The target was a ferritin-like domain-containing protein from Sphingobacteriales. Its binding site was a mostly helical surface, on which lysines and glutamates lay among a few nonpolar side chains, with a loop at one end.

The target had the sequence: MPTKTKTTEKQAAGRSPEAESALKELFLDEMKDIYWAEQHLVKALPKMMKNATSDELKKTIEEHLGQTENQVARLERAFESIGEKAKAVKCEAMDGLLKEADELMKETDKGTEVRDVAIISAAQKVEHYEIASYGTLHALATTLGFTEAAELLKETLEEEKTADQLLSEAAVTINEAALQETN

The starting design was a helical minibinder of 67 residues: DDDDDEDDDEELLRILDMMDDPENYEEAYRLAKEQIGNEDVSEENYRIYRILARVIPRWIEILARNQ

Predicted complex (target, then binder):
């Protein structure tokens, strides 16, 4: 069999057009998924604020709401940077997590620190979904050569990691307060 | 008389529920802007309405471009 020329070998050794197309399609599907998720968090975080009792937790959620507004806009810029239209497609995972959050709030009494514990529990599950999602998106954008999108997605990934850490710190204080409230 | 804080919270929650359906985005935006001008709105809810007033027009624009 004839050896490939340098040009043919470079073309053949590069990327498979079919594999690259499939990876880009997956990336875009996951982008639409997390875009839906972020939009729904913009709506869900104020609901969590209204159900929270502790001023510390209300403030933490409000700061994250502001970050989430920025993250929605940052996703829109990421779509634009790769020449794609931003589109939200239902995220079943986030929809389920938000339904669980609603159930936890219903199962706990308004005005209690126990409800605050429940809200933190639900919020941390949301953050870990986002950490996983943005980690995947950052890695895919990097592999696909979408440099601007990769930088934007990494910025959000780091924000979500920080948000998760802050919720863990708040949980220590709020869990203890909840235990003292019920004595 | 009535509890203005409770009514304020209920109106915000109603507007947020409307946003579950993109068909309601234009009305939700109009209502959020109206609440920004309402001096009975709590400072906390005012800040939330400010966020809604920034995000909803962008979402409407994106939906229109996707038509």
């Amino acid at each position: 069999m004839p050896t490939k020329t340098k040009t043919t070998e470079k073309q053949a050794a590069g990327r498979s057009p079919e594999a690259e197309s499939a990876l880009k399609e997956l990336f875009l599907d996951e982008m639409k998924d997390i875009y839906w998720a972020e939009q729904h968090l913009v709506k869900a975080l104020p609901k969590m604020m209204k159900n929270a009792t502790s001023d510390e937790l209300k403030k933490t959620i409000e700061e994250h709401l502001g970050q989430t507004e920025n993250q929605v806009a940052r996703l829109e810029r990421a779509f634009e940077s790769i020449g794609e239209k931003a589109k939200a497609v239902k995220c079943e995972a986030m929809d389920g997590l938000l339904k669980e959050a609603d159930e936890l709030m219903k199962e706990t009494d308004k005005g209690t620190e126990v409800r605050d514990v429940a809200i933190i529990s639900a919020a941390q599950k949301v953050e870990h979904y986002e950490i996983a999602s943005y980690g995947t998106l950052h890695a895919l954008a990097t592999t696909l050569g979408f440099t601007e999108a990769a930088e934007l997605l990494k910025e959000t990934l780091e924000e979500e990691k920080t948000a998760d850490q802050l919720l863990s710190e708040a949980a220590v204080t709020i869990n203890e307060a909840a235990l003292q409230e019920t004595n | 008389d009535d509890d203005d804080d409770e009514d304020d919270d209920e109106e915000l929650l109603r507007i947020l529920d409307m946003m579950d359906d993109p068909e309601n985005y234009e009305e939700a935006y109009r209502l959020a802007k109206e609440q920004i001008g309402n001096e009975d709105v709590s400072e906390e809810n005012y800040r939330i309405y400010r966020i809604l007033a920034r995000v909803i027009p962008r979402w409407i624009e994106i939906l229109a471009r996707n038509q």

All structures and effects on binding described here were computed, and none was measured in a laboratory. Each variant was made from the current lead, the best design up to that point.

The starting binder met the target through its first and third helices. The first lay against the target's Lys43, Pro46, Lys47 and Lys50. The third covered the target's Val42, Met49 and Leu65 and extended arginines to its Glu62, Glu69 and Glu76.

The first variant carried alanine in place of Leu12 and arginine in place of Ile48, and its affinity was estimated to be far lower than that of the starting design. Leu12, in the first helix, had rested on the target's Lys50, and Ile48, in the third, on its Met49 and Lys50. The variant could not be placed reliably on the target. Shrinking one nonpolar side chain and putting a positive charge beside a lysine may each have spoiled this patch.

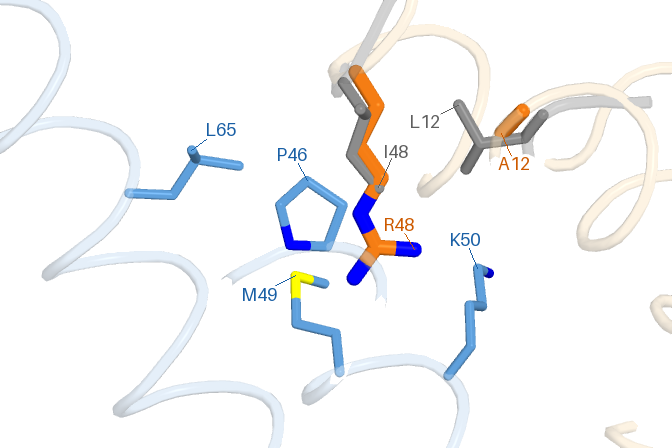
Arginine in place of Ile48 and alanine in place of Leu12, laid onto the earlier pose near target Pro46, Met49, Lys50 and Leu65, with old side chains gray, new ones orange and target residues blue. In every panel, a dashed line is a polar contact in that particular model; the text goes by what most predictions agree on, which may be fewer bonds.

Leucine in place of Arg47 and histidine in place of Arg58 made for a worse predicted binder. These third-helix arginines had formed salt bridges with the target's Glu62 and Glu76, respectively. Leucine still touched Glu62 but could not pair with its charge, and histidine made no lasting contact. Losing both bridges together may have been the cost, although this did not show that either was needed individually.

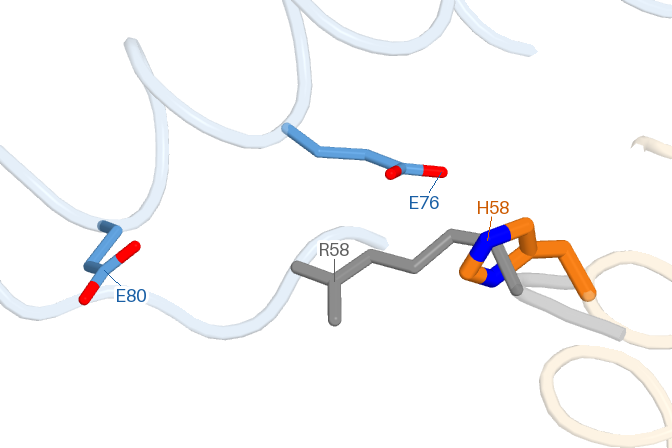
Histidine in place of Arg58, with target Glu76 and Glu80.

Isoleucine in place of Leu16, together with valine in place of Ile56, enhanced the modelled affinity. Leu16 had packed against the target's Pro46 and Lys47, and isoleucine kept both while also reaching its Lys43. Position 56, in the third helix, had no stable target contact before or after. The differently branched side chain at 16 plausibly fitted better between the proline ring and the lysines' hydrocarbon stems, though it was not tested alone. Both edits were carried forward.

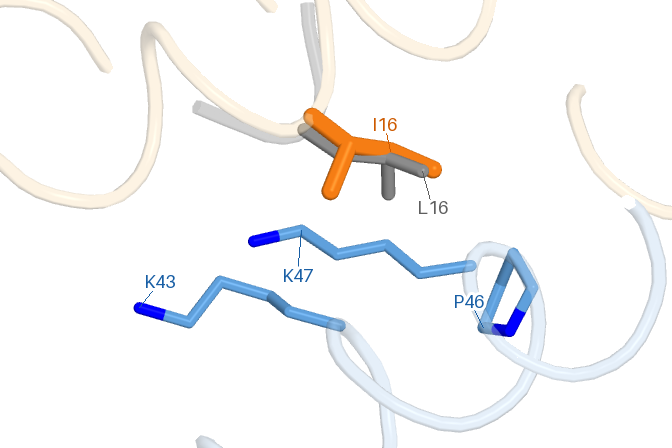
Isoleucine in place of Leu16, with target Lys43, Pro46 and Lys47.

Valine in place of both Ala28 and Ile62 pushed predicted binding sharply downward. Ala28, in the second helix, had not engaged the target, whereas Ile62, in the third, had lain against the target's Glu76 and Ala86. No dependable pose emerged for the variant. Valine favors helices less than alanine and offers less packing surface than isoleucine, so the cause could have lain in the fold or at the interface.

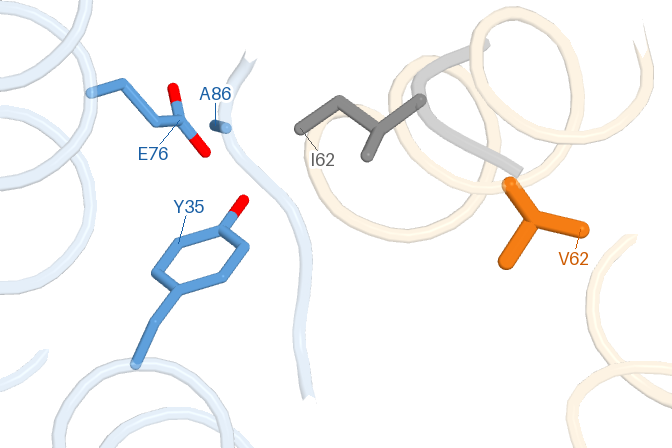
Valine in place of Ile62, laid onto the earlier pose near target Tyr35, Glu76 and Ala86.

With glutamate in place of Asp8 and methionine in place of Ala32, the binder was expected to hold the target more tightly than the current lead did. Neither position, in the first and second helices respectively, made steady target contact in either form. Elsewhere, the binder's Ile48 reached target Leu65, its Trp59 hydrogen-bonded to target Glu76, and its Asn66 met target Lys85, while its Leu13 and Trp59 left target Lys50 and Val42, respectively. The benefit was therefore probably indirect, perhaps through a shift in how the helices sat. This variant became the current lead.

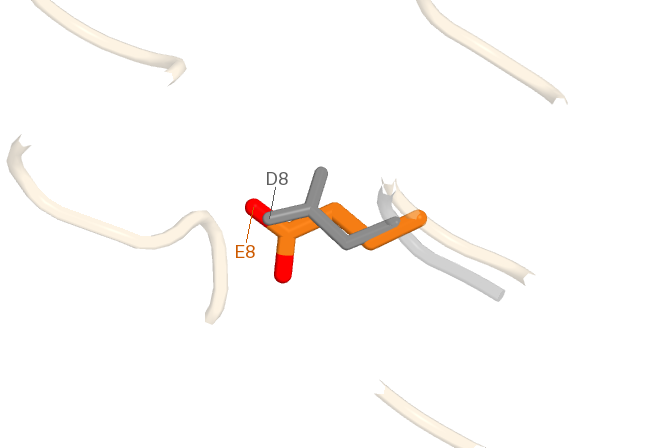
Glutamate in place of Asp8, with no target residue near enough to be drawn.

The affinity of a variant with glutamine in place of Asn45 and proline in place of Trp59 was estimated to be far below that of the current lead. Asn45 had hydrogen-bonded to the target's Lys50, and Trp59 had covered the target's Gln39 and Val72 while bonding to its Glu76. The new complex had no reliable arrangement. Proline removes the aromatic ring and lacks a backbone amide hydrogen, so it may have disrupted the third helix, but its effect could not be separated from that of glutamine.

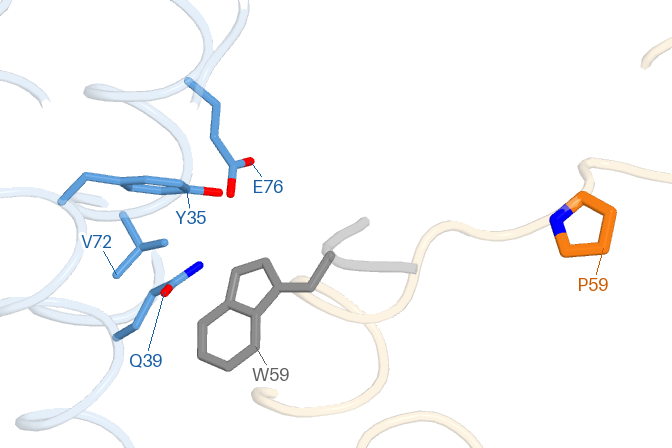
Proline in place of Trp59, laid onto the earlier pose near target Tyr35, Gln39, Val72 and Glu76.

Glycine in place of Leu52 and valine in place of Ile62 made for a much worse binder in the prediction. Leu52 had only grazed the target's Val42, and glycine lost even that. Position 62 exchanged its packing on the target's Glu76 and Ala86 for faint contact with its Tyr35 and Gln39, and the binder's Ile48 left target Leu65. A flexible glycine in the middle of the third helix may have loosened the structure supporting these contacts.

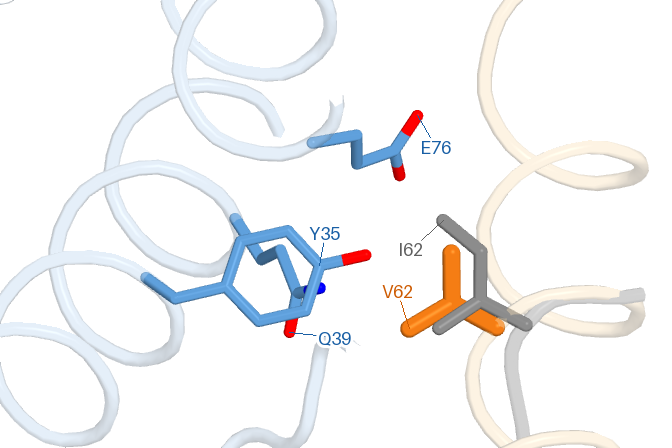
Valine in place of Ile62, with the old binder laid onto the new pose near target Tyr35, Gln39 and Glu76.

Glutamine in place of Arg54, lysine in place of Arg58 and tyrosine in place of Trp59 together reduced the computed affinity. Glutamine only brushed the target's Glu69, with which Arg54 had formed a salt bridge. Lysine preserved the bridge from position 58 to the target's Glu76 but not a second one to Glu69. Tyrosine lay on the target's Gln39, His40 and Lys43, without tryptophan's hydrogen bond to Glu76. Leaving Glu69 without either positive partner was one plausible cause.

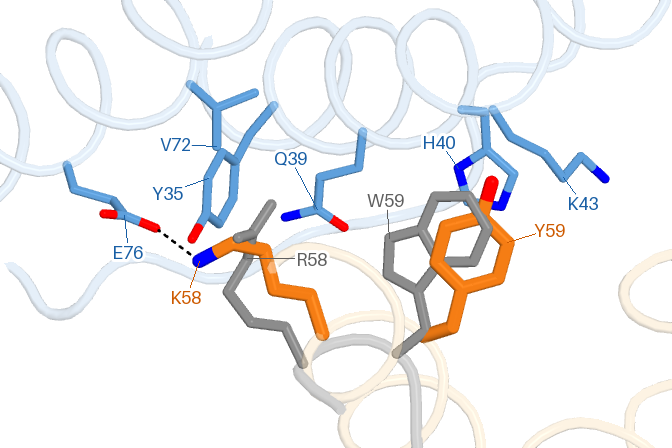
Tyrosine in place of Trp59 and lysine in place of Arg58, with the old binder laid onto the new pose near target Gln39, His40, Lys43, Val72 and Glu76.

Glutamine in place of Glu6 and tyrosine in place of Ile16, both in the first helix, drove modelled binding steeply downward. Position 6 lost a salt bridge to the target's Lys110, although the binder's Asp9 took one up. Tyrosine hydrogen-bonded to the backbone of the target's Lys43 and leaned on its Lys47, but gave up isoleucine's packing on its Pro46. The binder's Ile48 also left target Pro46 and Leu65, suggesting that the ring was too bulky for the surfaces to meet as before.

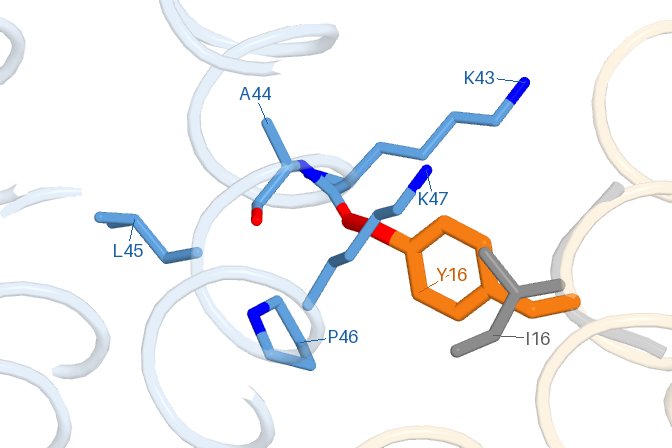
Tyrosine in place of Ile16, with the old binder laid onto the new pose near target Lys43, Pro46 and Lys47.

With glutamate in place of Asp9 and leucine in place of Asn45, the binder was predicted to hold on more loosely than the current lead. Both original residues had engaged the target's Lys50, Asp9 through a salt bridge and Asn45 through a hydrogen bond. Their replacements still packed against the lysine but made neither polar interaction. Packing alone apparently served its charged tip less well.

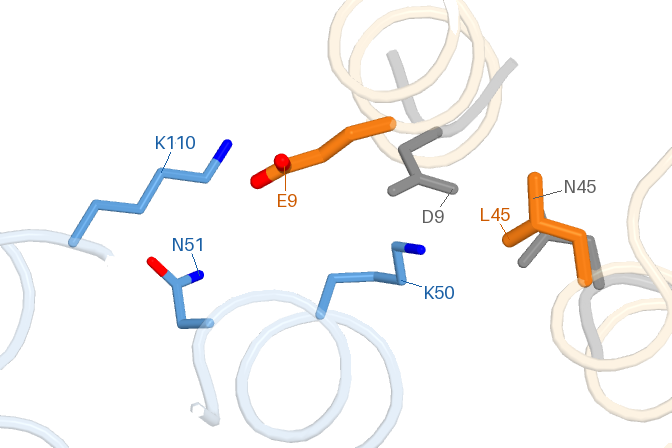
Glutamate in place of Asp9 and leucine in place of Asn45, with target Lys50, Asn51 and Lys110.

A variant with alanine in place of Val55, lysine in place of Pro57 and aspartate in place of Arg58 had a higher estimated affinity than the current lead. The contacts at these positions did not explain the gain. Alanine only skimmed the target's Val42 and Glu69, whereas valine had packed on the latter, and position 57 remained out of contact. Aspartate gave up salt bridges to the target's Glu69 and Glu76 and set a like charge near Glu76. Removing proline may have let the third helix settle more regularly, consistent with new packing of the binder's Ile51 on target Gly66 and its Leu52 on target Pro46. No single edit could be credited, and all three were kept.

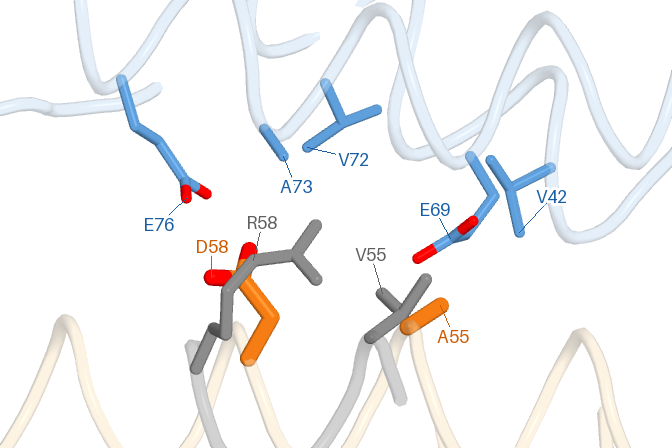
Aspartate in place of Arg58 and alanine in place of Val55, with target Val42, Glu69, Val72, Ala73 and Glu76.

Leucine in place of Asp4 and alanine in place of Glu10 left predicted binding essentially where it was. Neither first-helix position had a persistent target contact before or after, so these two negative charges seemed to matter little. The edits were not retained.

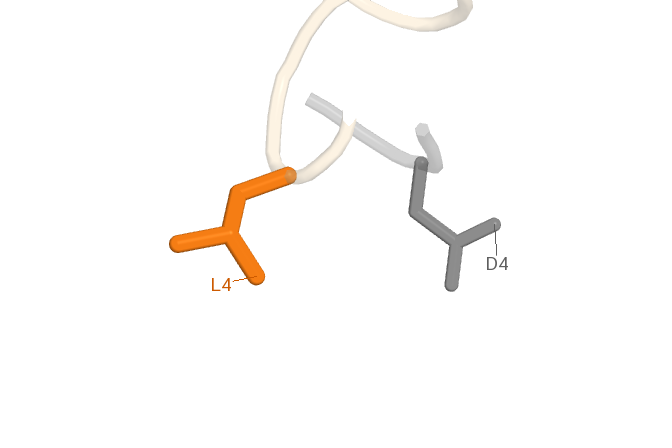
Leucine in place of Asp4, with the old binder laid onto the new pose and no target residue close enough to be drawn.

With methionine in place of Glu44 and leucine in place of Asn66, the binder was expected to grip far more loosely than the current lead. Glu44 had formed salt bridges with the target's Lys50 and Lys58, whereas methionine offered only packing, on the target's Met49, Glu62 and Leu65. Asn66 had hydrogen-bonded to the target's loop at Lys85 and Ala86, and leucine made no stable contact. The third helix thus appeared to lose polar anchors at both ends.

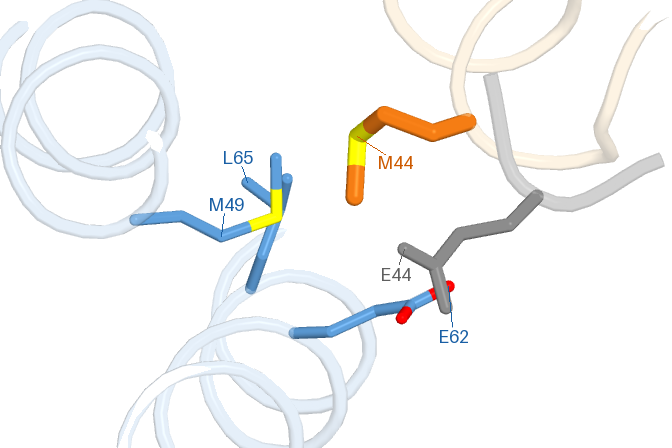
Methionine in place of Glu44, with the old binder laid onto the new pose near target Met49, Glu62 and Leu65.

Alanine in place of Arg47 and valine in place of Ile62 made for a binder of about unchanged predicted strength. Alanine lost the salt bridge to the target's Glu62 and scarcely reached it, while valine packed on the target's Glu76 as isoleucine had. That bridge therefore seemed dispensable here. The earlier losses involving valine at 62 may have owed more to the accompanying edits, although the surrounding sequence had since changed. The current lead was kept.

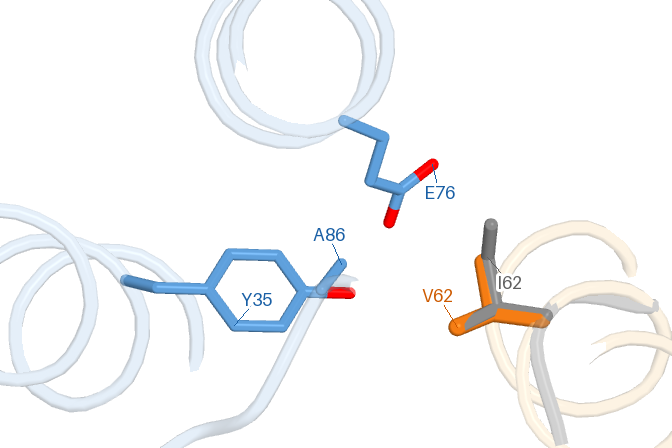
Valine in place of Ile62, with target Tyr35, Glu76 and Ala86.

Lysine in place of Leu52 and asparagine in place of Arg54 greatly reduced the modelled affinity. Position 52 left the target's Pro46 and formed a salt bridge with its Glu69, while position 54 lost its own bridge to that glutamate. The binder's Ile51 also came away from target Gly66 and Glu69, and its Met19 from target Lys43. The replacement charge pair apparently could not compensate for the disturbed packing.

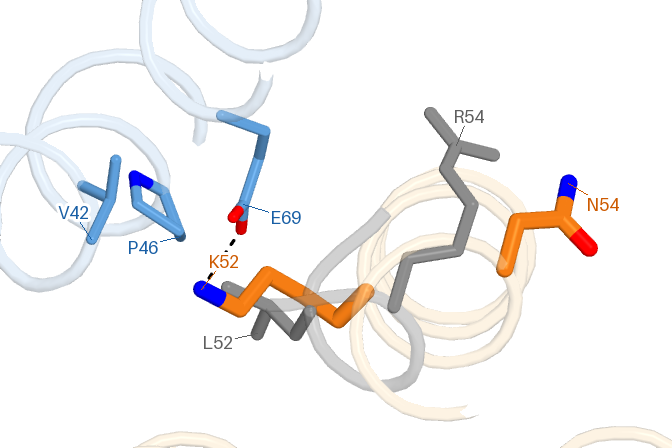
Lysine in place of Leu52 and asparagine in place of Arg54, with target Val42, Pro46 and Glu69.

The best design overall combined the retained edits Glu8, Ile16, Met32, Ala55, Val56, Lys57 and Asp58. It was predicted to bind far better than the starting design, with a confidently modelled interface.

Its sequence was: DDDDDEDEDEELLRIIDMMDDPENYEEAYRLMKEQIGNEDVSEENYRIYRILARAVKDWIEILARNQ

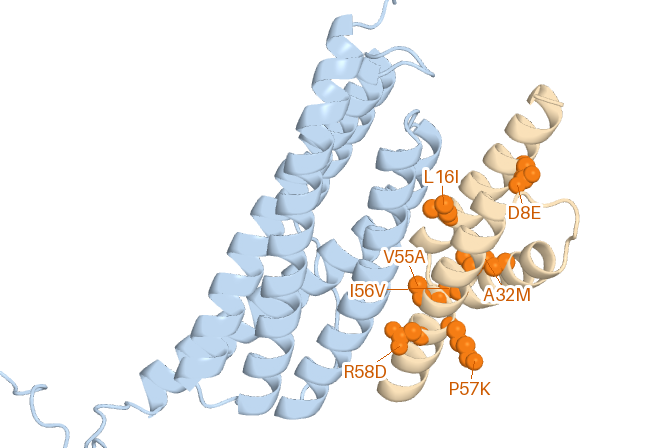
The final complex, with the target pale blue, the binder pale orange and side chains that differ from the start shown as orange spheres.

Taken together, the predictions favored a nonpolar center flanked by polar anchors, although grouped edits left each position's role an inference. At the center, medium-sized aliphatic side chains at binder positions 12, 16, 48, 51 and 52 covered the target's Pro46, Met49, Leu65 and nearby lysine stems, while the binder's Trp59 lay on target Gln39 and Val42. Around them, the favored designs offered Asp9, Glu44 and Asn45 to the target's Lys50, Arg54 to its Glu69, and Asn66 to its loop. Salt bridges from binder positions 47 and 58 could be given up in some combinations. The predictions disfavored variants that put charge at 48 or 52, an aromatic ring at 16, or nonpolar residues at the anchors 44, 45 and 66, and they favored a third helix free of proline and glycine.